# Editing a nanobody against a DUF3572 family protein

Our starting design was a 119-residue nanobody that sat with its three CDR loops against the helices of a DUF3572 family protein, while the target's C-terminal tail ran along its framework. Every structure and binding outcome here was computed rather than measured.

The target: MPIKERPAERARADDIALQALTFLAGDAERIAGFLEATGLDPSGLRDAVKRADFGAGVLAYLLSDEPLLLVFCAHASVEPATVSRAHDLLSPPVDPDSVVRRAH

The starting nanobody: QVQLQESGGGLVQAGGSLRLSCAASGTLIGLLDMGWYRQAPGKQREWVAGIRSSGSTYYADFVKGRFTISRDNAKNTVFLQMNSLKPEDTAVYYCNRLITGEFTFAGPWGKGTQVTVSS

Backbone model:
Amino acid sequence: MPIKERPAERARADDIALQALTFLAGDAERIAGFLEATGLDPSGLRDAVKRADFGAGVLAYLLSDEPLLLVFCAHASVEPATVSRAHDLLSPPVDPDSVVRRAH
Amino acid sequence: QVQLQESGGGLVQAGGSLRLSCAASGTLIGLLDMGWYRQAPGKQREWVAGIRSSGSTYYADFVKGRFTISRDNAKNTVFLQMNSLKPEDTAVYYCNRLITGEFTFAGPWGKGTQVTVSS
């Protein structure tokens, strides 16, 4: 296990997620699209940003919309695969019990 | 916006095999964590298998060993190879994002693909 890179990889993933949120929030149409897709209103967004899995959610949103993802990637000087890896690092562990309950 | 289309279902006898496909458009499937789900008549939808963008695979206990999830990035498609099928596997099968937390962007459920296993 290459342990020496795990904390640095997580920190970069957190930074990418923060950049992604800033990118979305900096444009009225972008943030409106995100709120619509999540079902959040502004007060719900304020609560959501406090959750541990929120960063993964921001990246998941971008990854589902390739044109928007590519604009973000150009702004942040990252590749789509880097965003996908960041999302993977920030995602909750796969828990079969949790996945089963949430599928409903 | 990603769009997913299930196919490959059908009628098979117990012990038979089927290969389900989930074709994606609007994004590259290799960037996503994907899952297969199923819903039998009168039952709640349940998770079957998942594949993360890294390639790591996960299975519900009831299907482990009989089903294999895989991905072909060139075809932008996720597969579920189903072997040793049993009548209790009869269900509509759906693909979607692998749901692991509150902020998973699962899109609307598609029509699914019917799998019917006769004894």

Numbering is sequential along each chain, not by an antibody scheme. In CDR1, L31 lay against target L63, P80 and S84. In CDR2, R52 formed a salt bridge with target D88. CDR3 set F103 against target F54 and its neighbours, and F105 against a patch including target A37, T38 and Y61. Binder Y58, W47 and Y37 met the tail. We will compare each variant with the incumbent, the best design up to that point.

## 1. L28G/L31I/G101A

With L28G/L31I/G101A, predicted binding weakened sharply. Binder L28 and G101 had only grazed the target, whereas L31 had rested on target L63, P80 and S84. Isoleucine branches closer to the backbone and may have fitted that patch poorly, but the variant could not be placed reliably, and no single edit could be blamed.

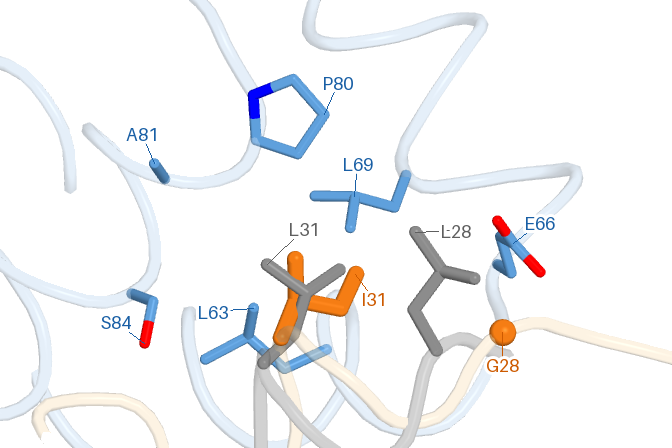
L31I and L28G near target L63, E66, P80 and S84, with old side chains gray, new ones orange and target residues blue. The close-ups each come from a single predicted structure, whose polar contacts are dashed; a bond that most other predictions lack is treated as absent in the text.

## 2. L32N/E102I

Built from the incumbent, the L32N/E102I variant was predicted to be the stronger binder. In CDR1, N32 kept leucine's contact with target L63 and added a hydrogen bond to its backbone. In CDR3, I102 gave up a salt bridge to target R51 and a backbone hydrogen bond to target D53. Elsewhere, binder D33 no longer sat close to the like-charged target D88. The new bond and eased repulsion may have outweighed the losses. Both edits were carried forward.

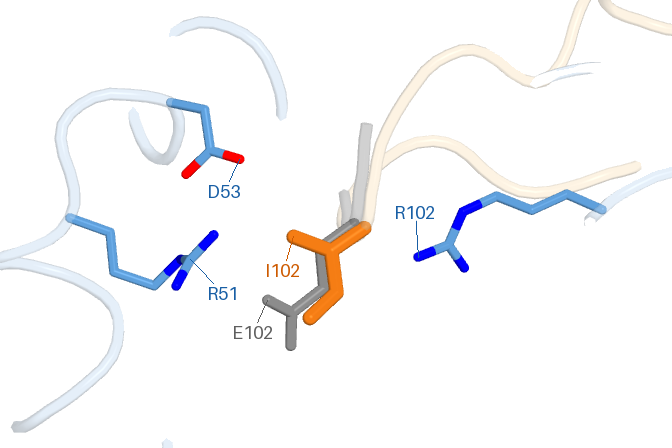
E102I beside target R51, D53 and R102.

## 3. G26F/Y58T

Benchmarked against the incumbent, G26F/Y58T ranked far lower for predicted binding. In CDR2, Y58 had leaned on target V94, while G26 in CDR1 had skimmed target S64 and E66. No dependable pose emerged. Threonine may have been too short to cover the valine, or phenylalanine may have strained a turn suited to glycine.

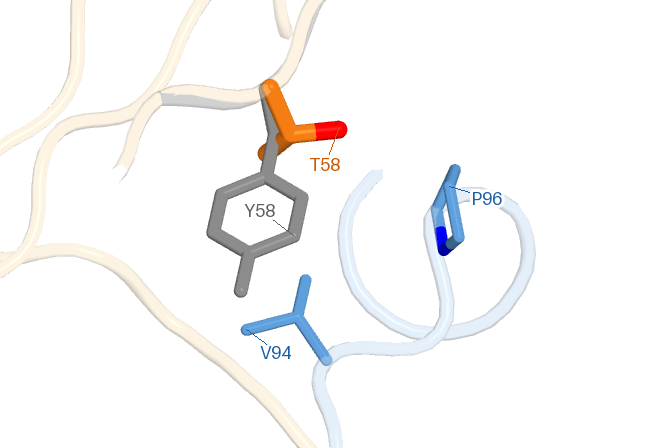
Y58T near target V94 and P96, with the variant laid onto the earlier design's pose.

## 4. D33P

Predicted affinity after D33P stood below that of the incumbent. At the end of CDR1, proline settled against target H87, which aspartate had scarcely reached. Binder R52 gained a hydrogen bond to the backbone of target P92 and lost contact with V94. That exchange did not clearly explain the decline.

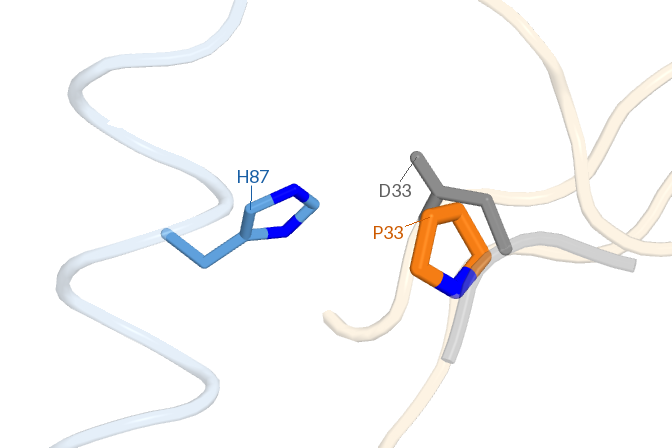
D33P beside target H87.

## 5. G26Y/R52Y/I102Y

Following G26Y/R52Y/I102Y, the target was expected to be bound far worse than by the incumbent. Notice that every tyrosine found a partner: Y26 met target E66, Y52 kept target V94, and Y102 met target R51. But the salt bridge from binder R52 to target D88 was gone, and added aromatic surface may have been a poor substitute.

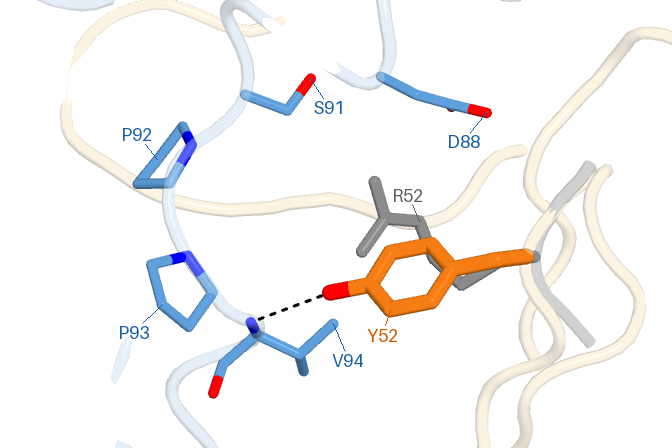
R52Y among target D88, S91, P92 and V94.

## 6. D33L/R52N/R97V

With D33L/R52N/R97V, modelled binding fell steeply. Binder D33 had hardly engaged target H87, but R52 had paired with target D88, and R97 in CDR3 had hydrogen-bonded to the backbone of target A60. The new pose was too uncertain to read. Losing the reach and charge of both arginines was a plausible cause.

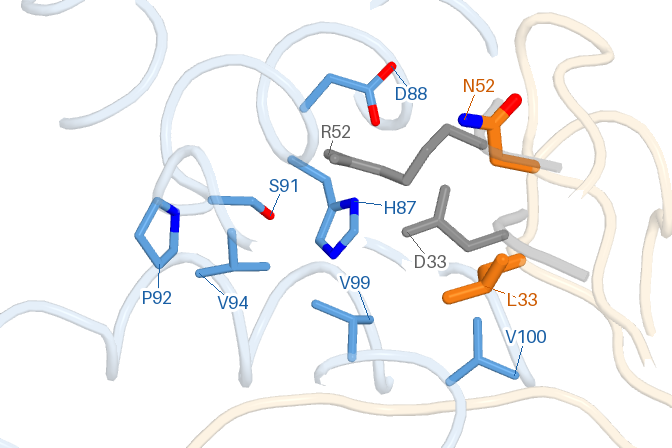
R52N and D33L near target H87, D88 and V94.

## 7. I99P

The I99P variant, made from the incumbent, was the stronger binder in the prediction. In CDR3, isoleucine had touched target R102, while proline only brushed target S98. The gains appeared next door: binder T100 met target A56 and hydrogen-bonded to H87, and the backbone of binder I102 bonded to target D53. Proline restricts the backbone, so it may have held the loop in a useful shape. The edit was kept.

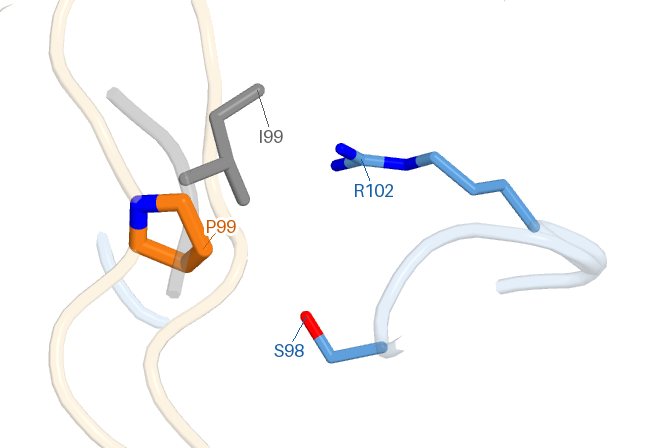
I99P near target S98 and R102.

## 8. L31F/T100P

Set against the incumbent, L31F/T100P ranked far lower for computed binding. Binder L31 had fitted against target P80, A81 and S84, where phenylalanine may have been too bulky. Proline, meanwhile, removed the hydroxyl of T100, which had hydrogen-bonded to target H87. Without a trustworthy pose, either explanation remained open.

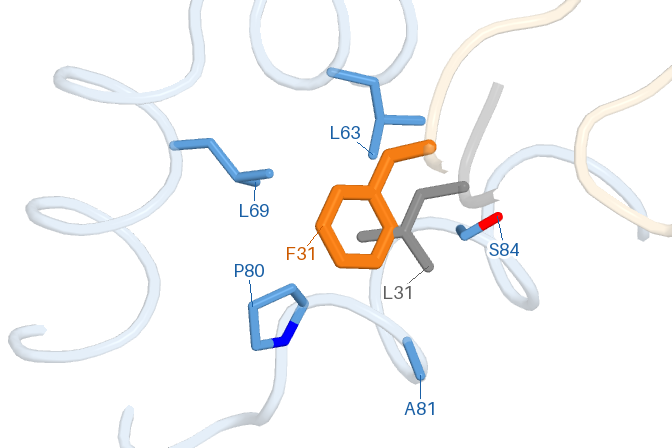
L31F among target L63, P80, A81 and S84.

## 9. L31D/R52S

Expected affinity after L31D/R52S stood far below the incumbent's. Aspartate put a charge where binder L31 had met the nonpolar target P80 and A81, and serine could not reproduce the salt bridge from binder R52 to target D88. Both were plausible costs, though the variant found no convincing placement.

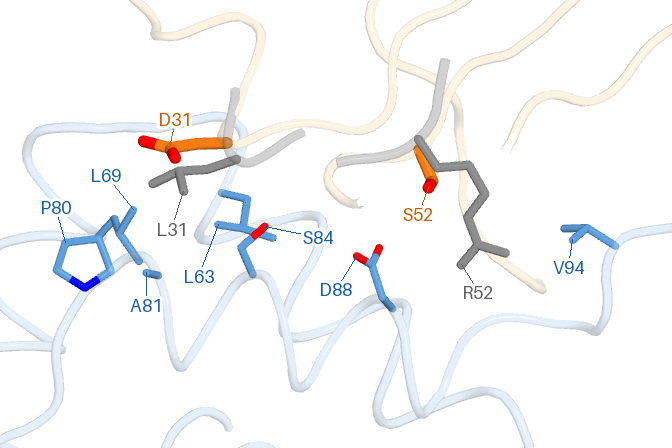
L31D and R52S near target P80, A81, S84 and D88.

## 10. T104Q

Following T104Q, the target was predicted to be bound about as well as by the incumbent. In CDR3, T104 had made a backbone hydrogen bond to target R102, and glutamine instead lay against target R101. One hold on the tail apparently replaced another, and the incumbent stayed.

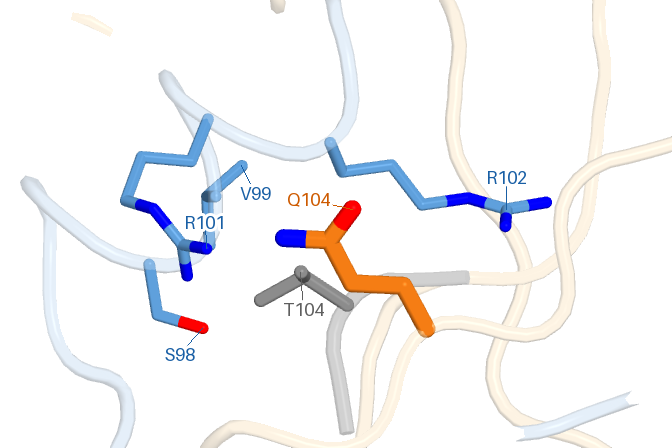
T104Q beside target S98, V99, R101 and R102.

## 11. F103L

With F103L, predicted binding weakened. This CDR3 phenylalanine had rested on target D53, F54 and G57. Leucine kept the latter two and reached target F34, T38 and L40, but hydrogen bonds from binder R97 to target A60 and binder T104 to target R102 disappeared. Touching more residues did not help, perhaps because the loop sat differently without the ring.

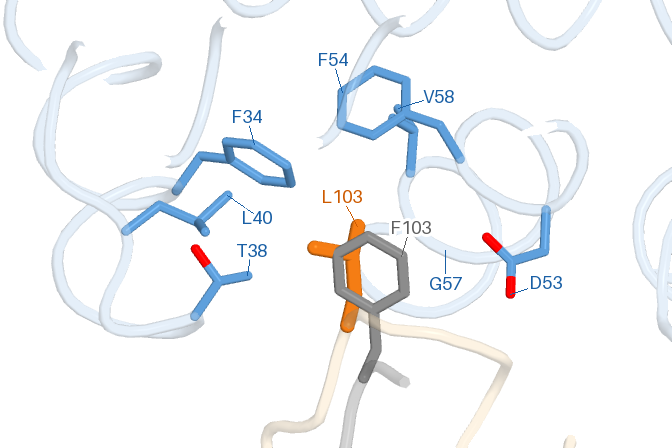
F103L among target F34, T38, L40, D53, F54 and G57.

## 12. S54K/F103V

Derived from the incumbent, S54K/F103V was modelled as much the weaker binder. In CDR2, K54 reached target D88, which serine had only skirted, but formed no salt bridge. Binder V103 touched target T38 and G57, losing D53 and F54, and the CDR3 backbone lost its hydrogen bonds to target D53 and R102. Given F103L, the missing ring was a likely contributor, though lysine could have added to the cost.

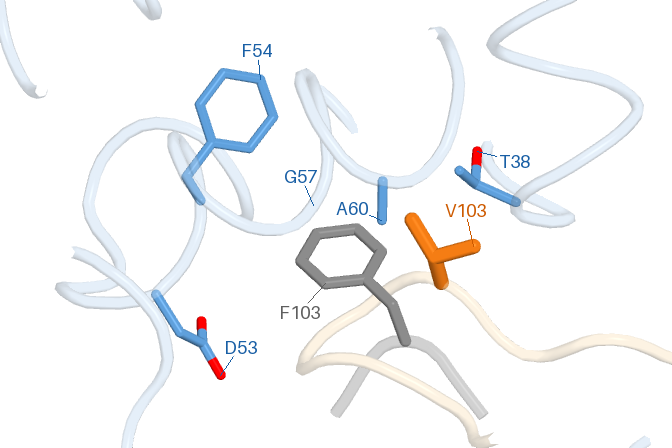
F103V near target T38, D53, F54 and G57.

## 13. P99L

Compared with the incumbent, P99L ranked far lower for predicted binding. Proline had made little direct contact, while leucine pressed against target A60. Binder I102 lost its backbone bond to target D53, and binder F105 left target T38. This supported the idea that loop shape mattered more here than added hydrophobic contact.

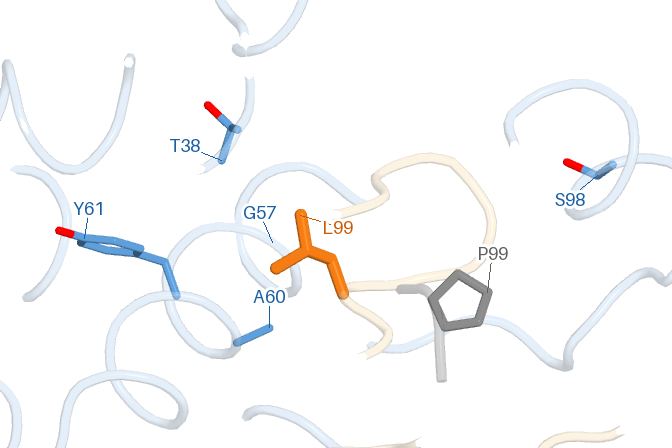
P99L near target T38, A60 and S98.

## 14. T100N

Computed affinity after T100N stood far below that of the incumbent. Asparagine kept threonine's hydrogen bond to target H87 and added others to target S91 and the G57 backbone. Yet it lost target A56, and binder I102 and T104 lost their backbone bonds to target D53 and R102. Accommodating the longer, more polar side chain may have pulled CDR3 out of position.

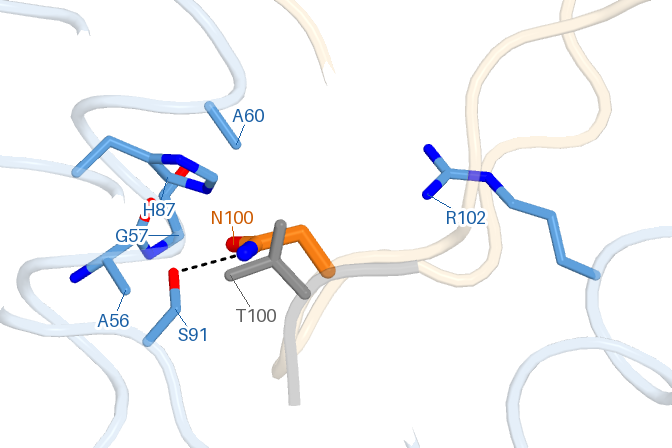
T100N among target A56, G57, A60, H87 and S91.

## 15. F105K

Following F105K, the target was expected to be held far more weakly than by the incumbent. The CDR3 ring had covered target A37 and T38, which lysine hardly touched, and the backbone bonds of binder I102 and T104 went too. A flexible, charged side chain was probably a poor match for a patch offering methyl groups.

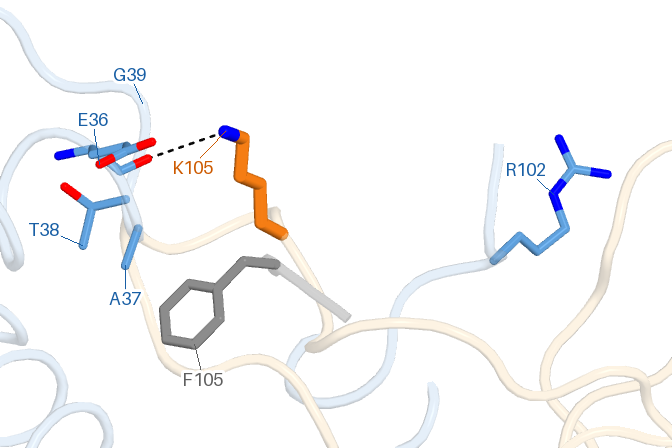
F105K beside target A37, T38 and G39.

## 16. L28N/T104Q/G107A

With L28N/T104Q/G107A, predicted binding improved. In CDR1, N28 largely let go of target E66. In CDR3, Q104 lay against target R102 in place of threonine's backbone bond, and A107, like glycine, made no lasting contact. Binder R52 gained a hydrogen bond to the backbone of target D88, and binder F105 reached target S64, while binder G26, T27 and R97 lost hydrogen bonds. T104Q alone had been neutral, so the gain presumably needed at least one companion, but the contacts did not show which. All three were carried forward.

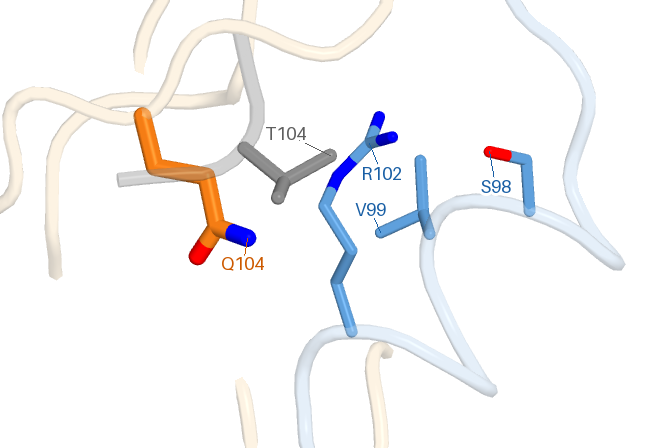
T104Q near target S98, V99 and R102.

## 17. D33Y/Y58E/P99M

Built from the incumbent, D33Y/Y58E/P99M was predicted to be a far weaker binder. Binder Y33 reached target V94, and binder E58 kept tyrosine's contact there while bonding to the valine's backbone. In CDR3, M99 met target A60 where proline had been touching target R102, and binder T100 lost target A56 and H87. That echoed P99L, although the three edits were not separated.

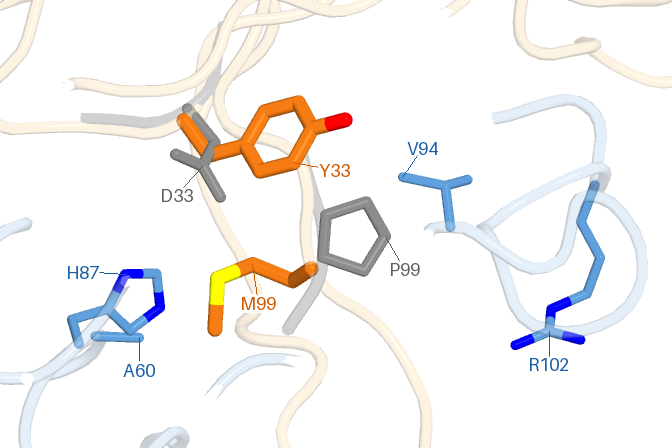
P99M and D33Y near target A60, H87, V94 and R102.

## 18. Q104G

Benchmarked against the incumbent, Q104G ranked far lower for modelled binding. Glutamine had lain along target R102, whereas glycine held nothing consistently, and neighbouring binder F105 lost target S64. Threonine and glutamine had each engaged the tail, so glycine may have both released it and loosened CDR3.

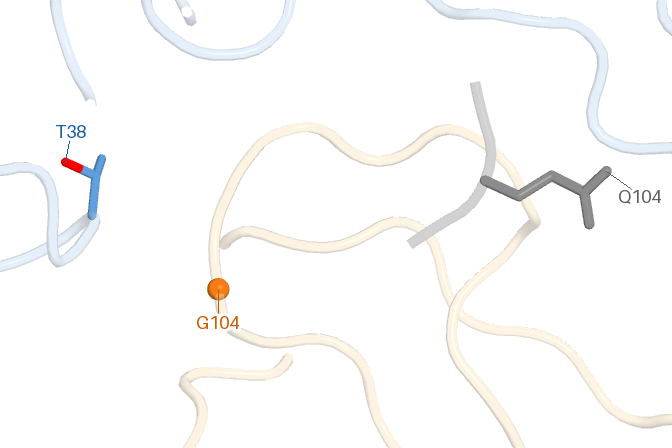
Q104G with target T38, the old binder laid onto the new pose.

## 19. S53Y/G101R/Q104P

Predicted affinity after S53Y/G101R/Q104P stood far below the incumbent's. In CDR2, Y53 touched target S84 and D88 but lost serine's hydrogen bond to S84. Where glycine had made little contact, binder R101 formed a salt bridge with target D53 but approached the like-charged target R51. Binder P104 lost target R102. The whole pose shifted, drawing binder L31 off target A81 and S84, which suggested that the disruption outweighed the new charge pair.

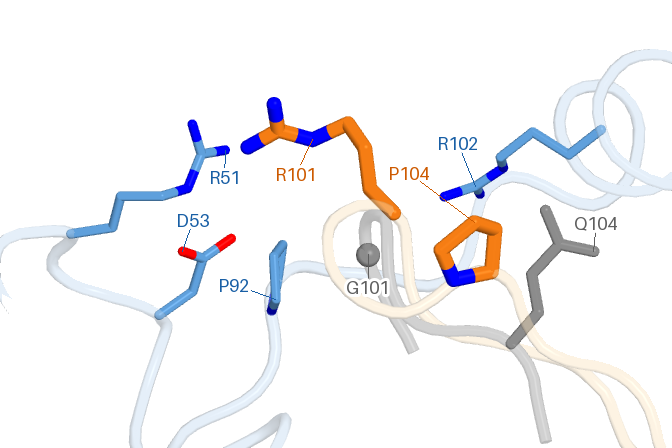
G101R and Q104P near target R51, D53, P92 and R102.

## What this target wants from a binder

The best design was variant 16, carrying L28N/L32N/I99P/E102I/T104Q/G107A. Its predicted binding was far better than the starting design's, and its interface was modelled with confidence.

Its sequence: QVQLQESGGGLVQAGGSLRLSCAASGTNIGLNDMGWYRQAPGKQREWVAGIRSSGSTYYADFVKGRFTISRDNAKNTVFLQMNSLKPEDTAVYYCNRLPTGIFQFAAPWGKGTQVTVSS

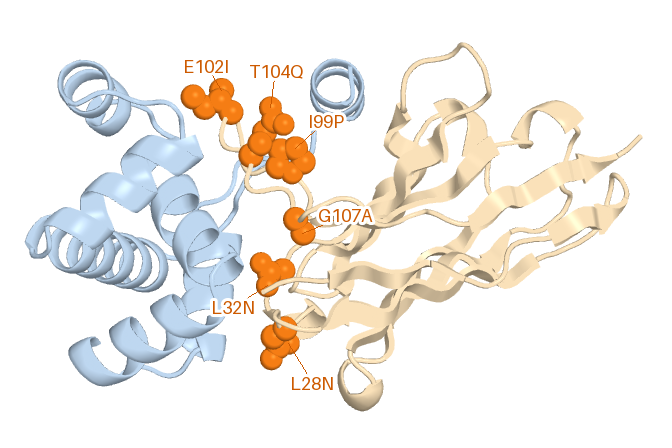
The whole final complex, with the target pale blue, the binder pale orange and side chains that differ from the start as orange spheres.

So what did the predictions favor? The clearest evidence came from single edits in the binder's CDR3. They favored proline at 99, probably for loop shape, and a compact threonine at 100, between target A56 and H87. They favored phenylalanine at 103, against target F54 and G57, and at 105, over target A37 and T38. At 104, either threonine or glutamine served to engage the tail.

Elsewhere the evidence came from combined edits and was less certain. It pointed to leucine at binder position 31 for target P80 and A81, asparagine at 32 for the backbone of target L63, arginine at 52 for target D88, and serine at 53 for target S84. The binder's aromatic Y37, W47 and Y58 lined the tail, though the first two were never edited.

The predictions disfavored proline at binder position 33, long hydrophobic side chains at 99, asparagine at 100, aliphatic replacements at 103, glycine at 104 and lysine at 105, along with every combination that replaced L31 or R52. Above all, they favored keeping CDR3 seated as a whole, since a new contact there seldom paid when neighbouring residues lost theirs.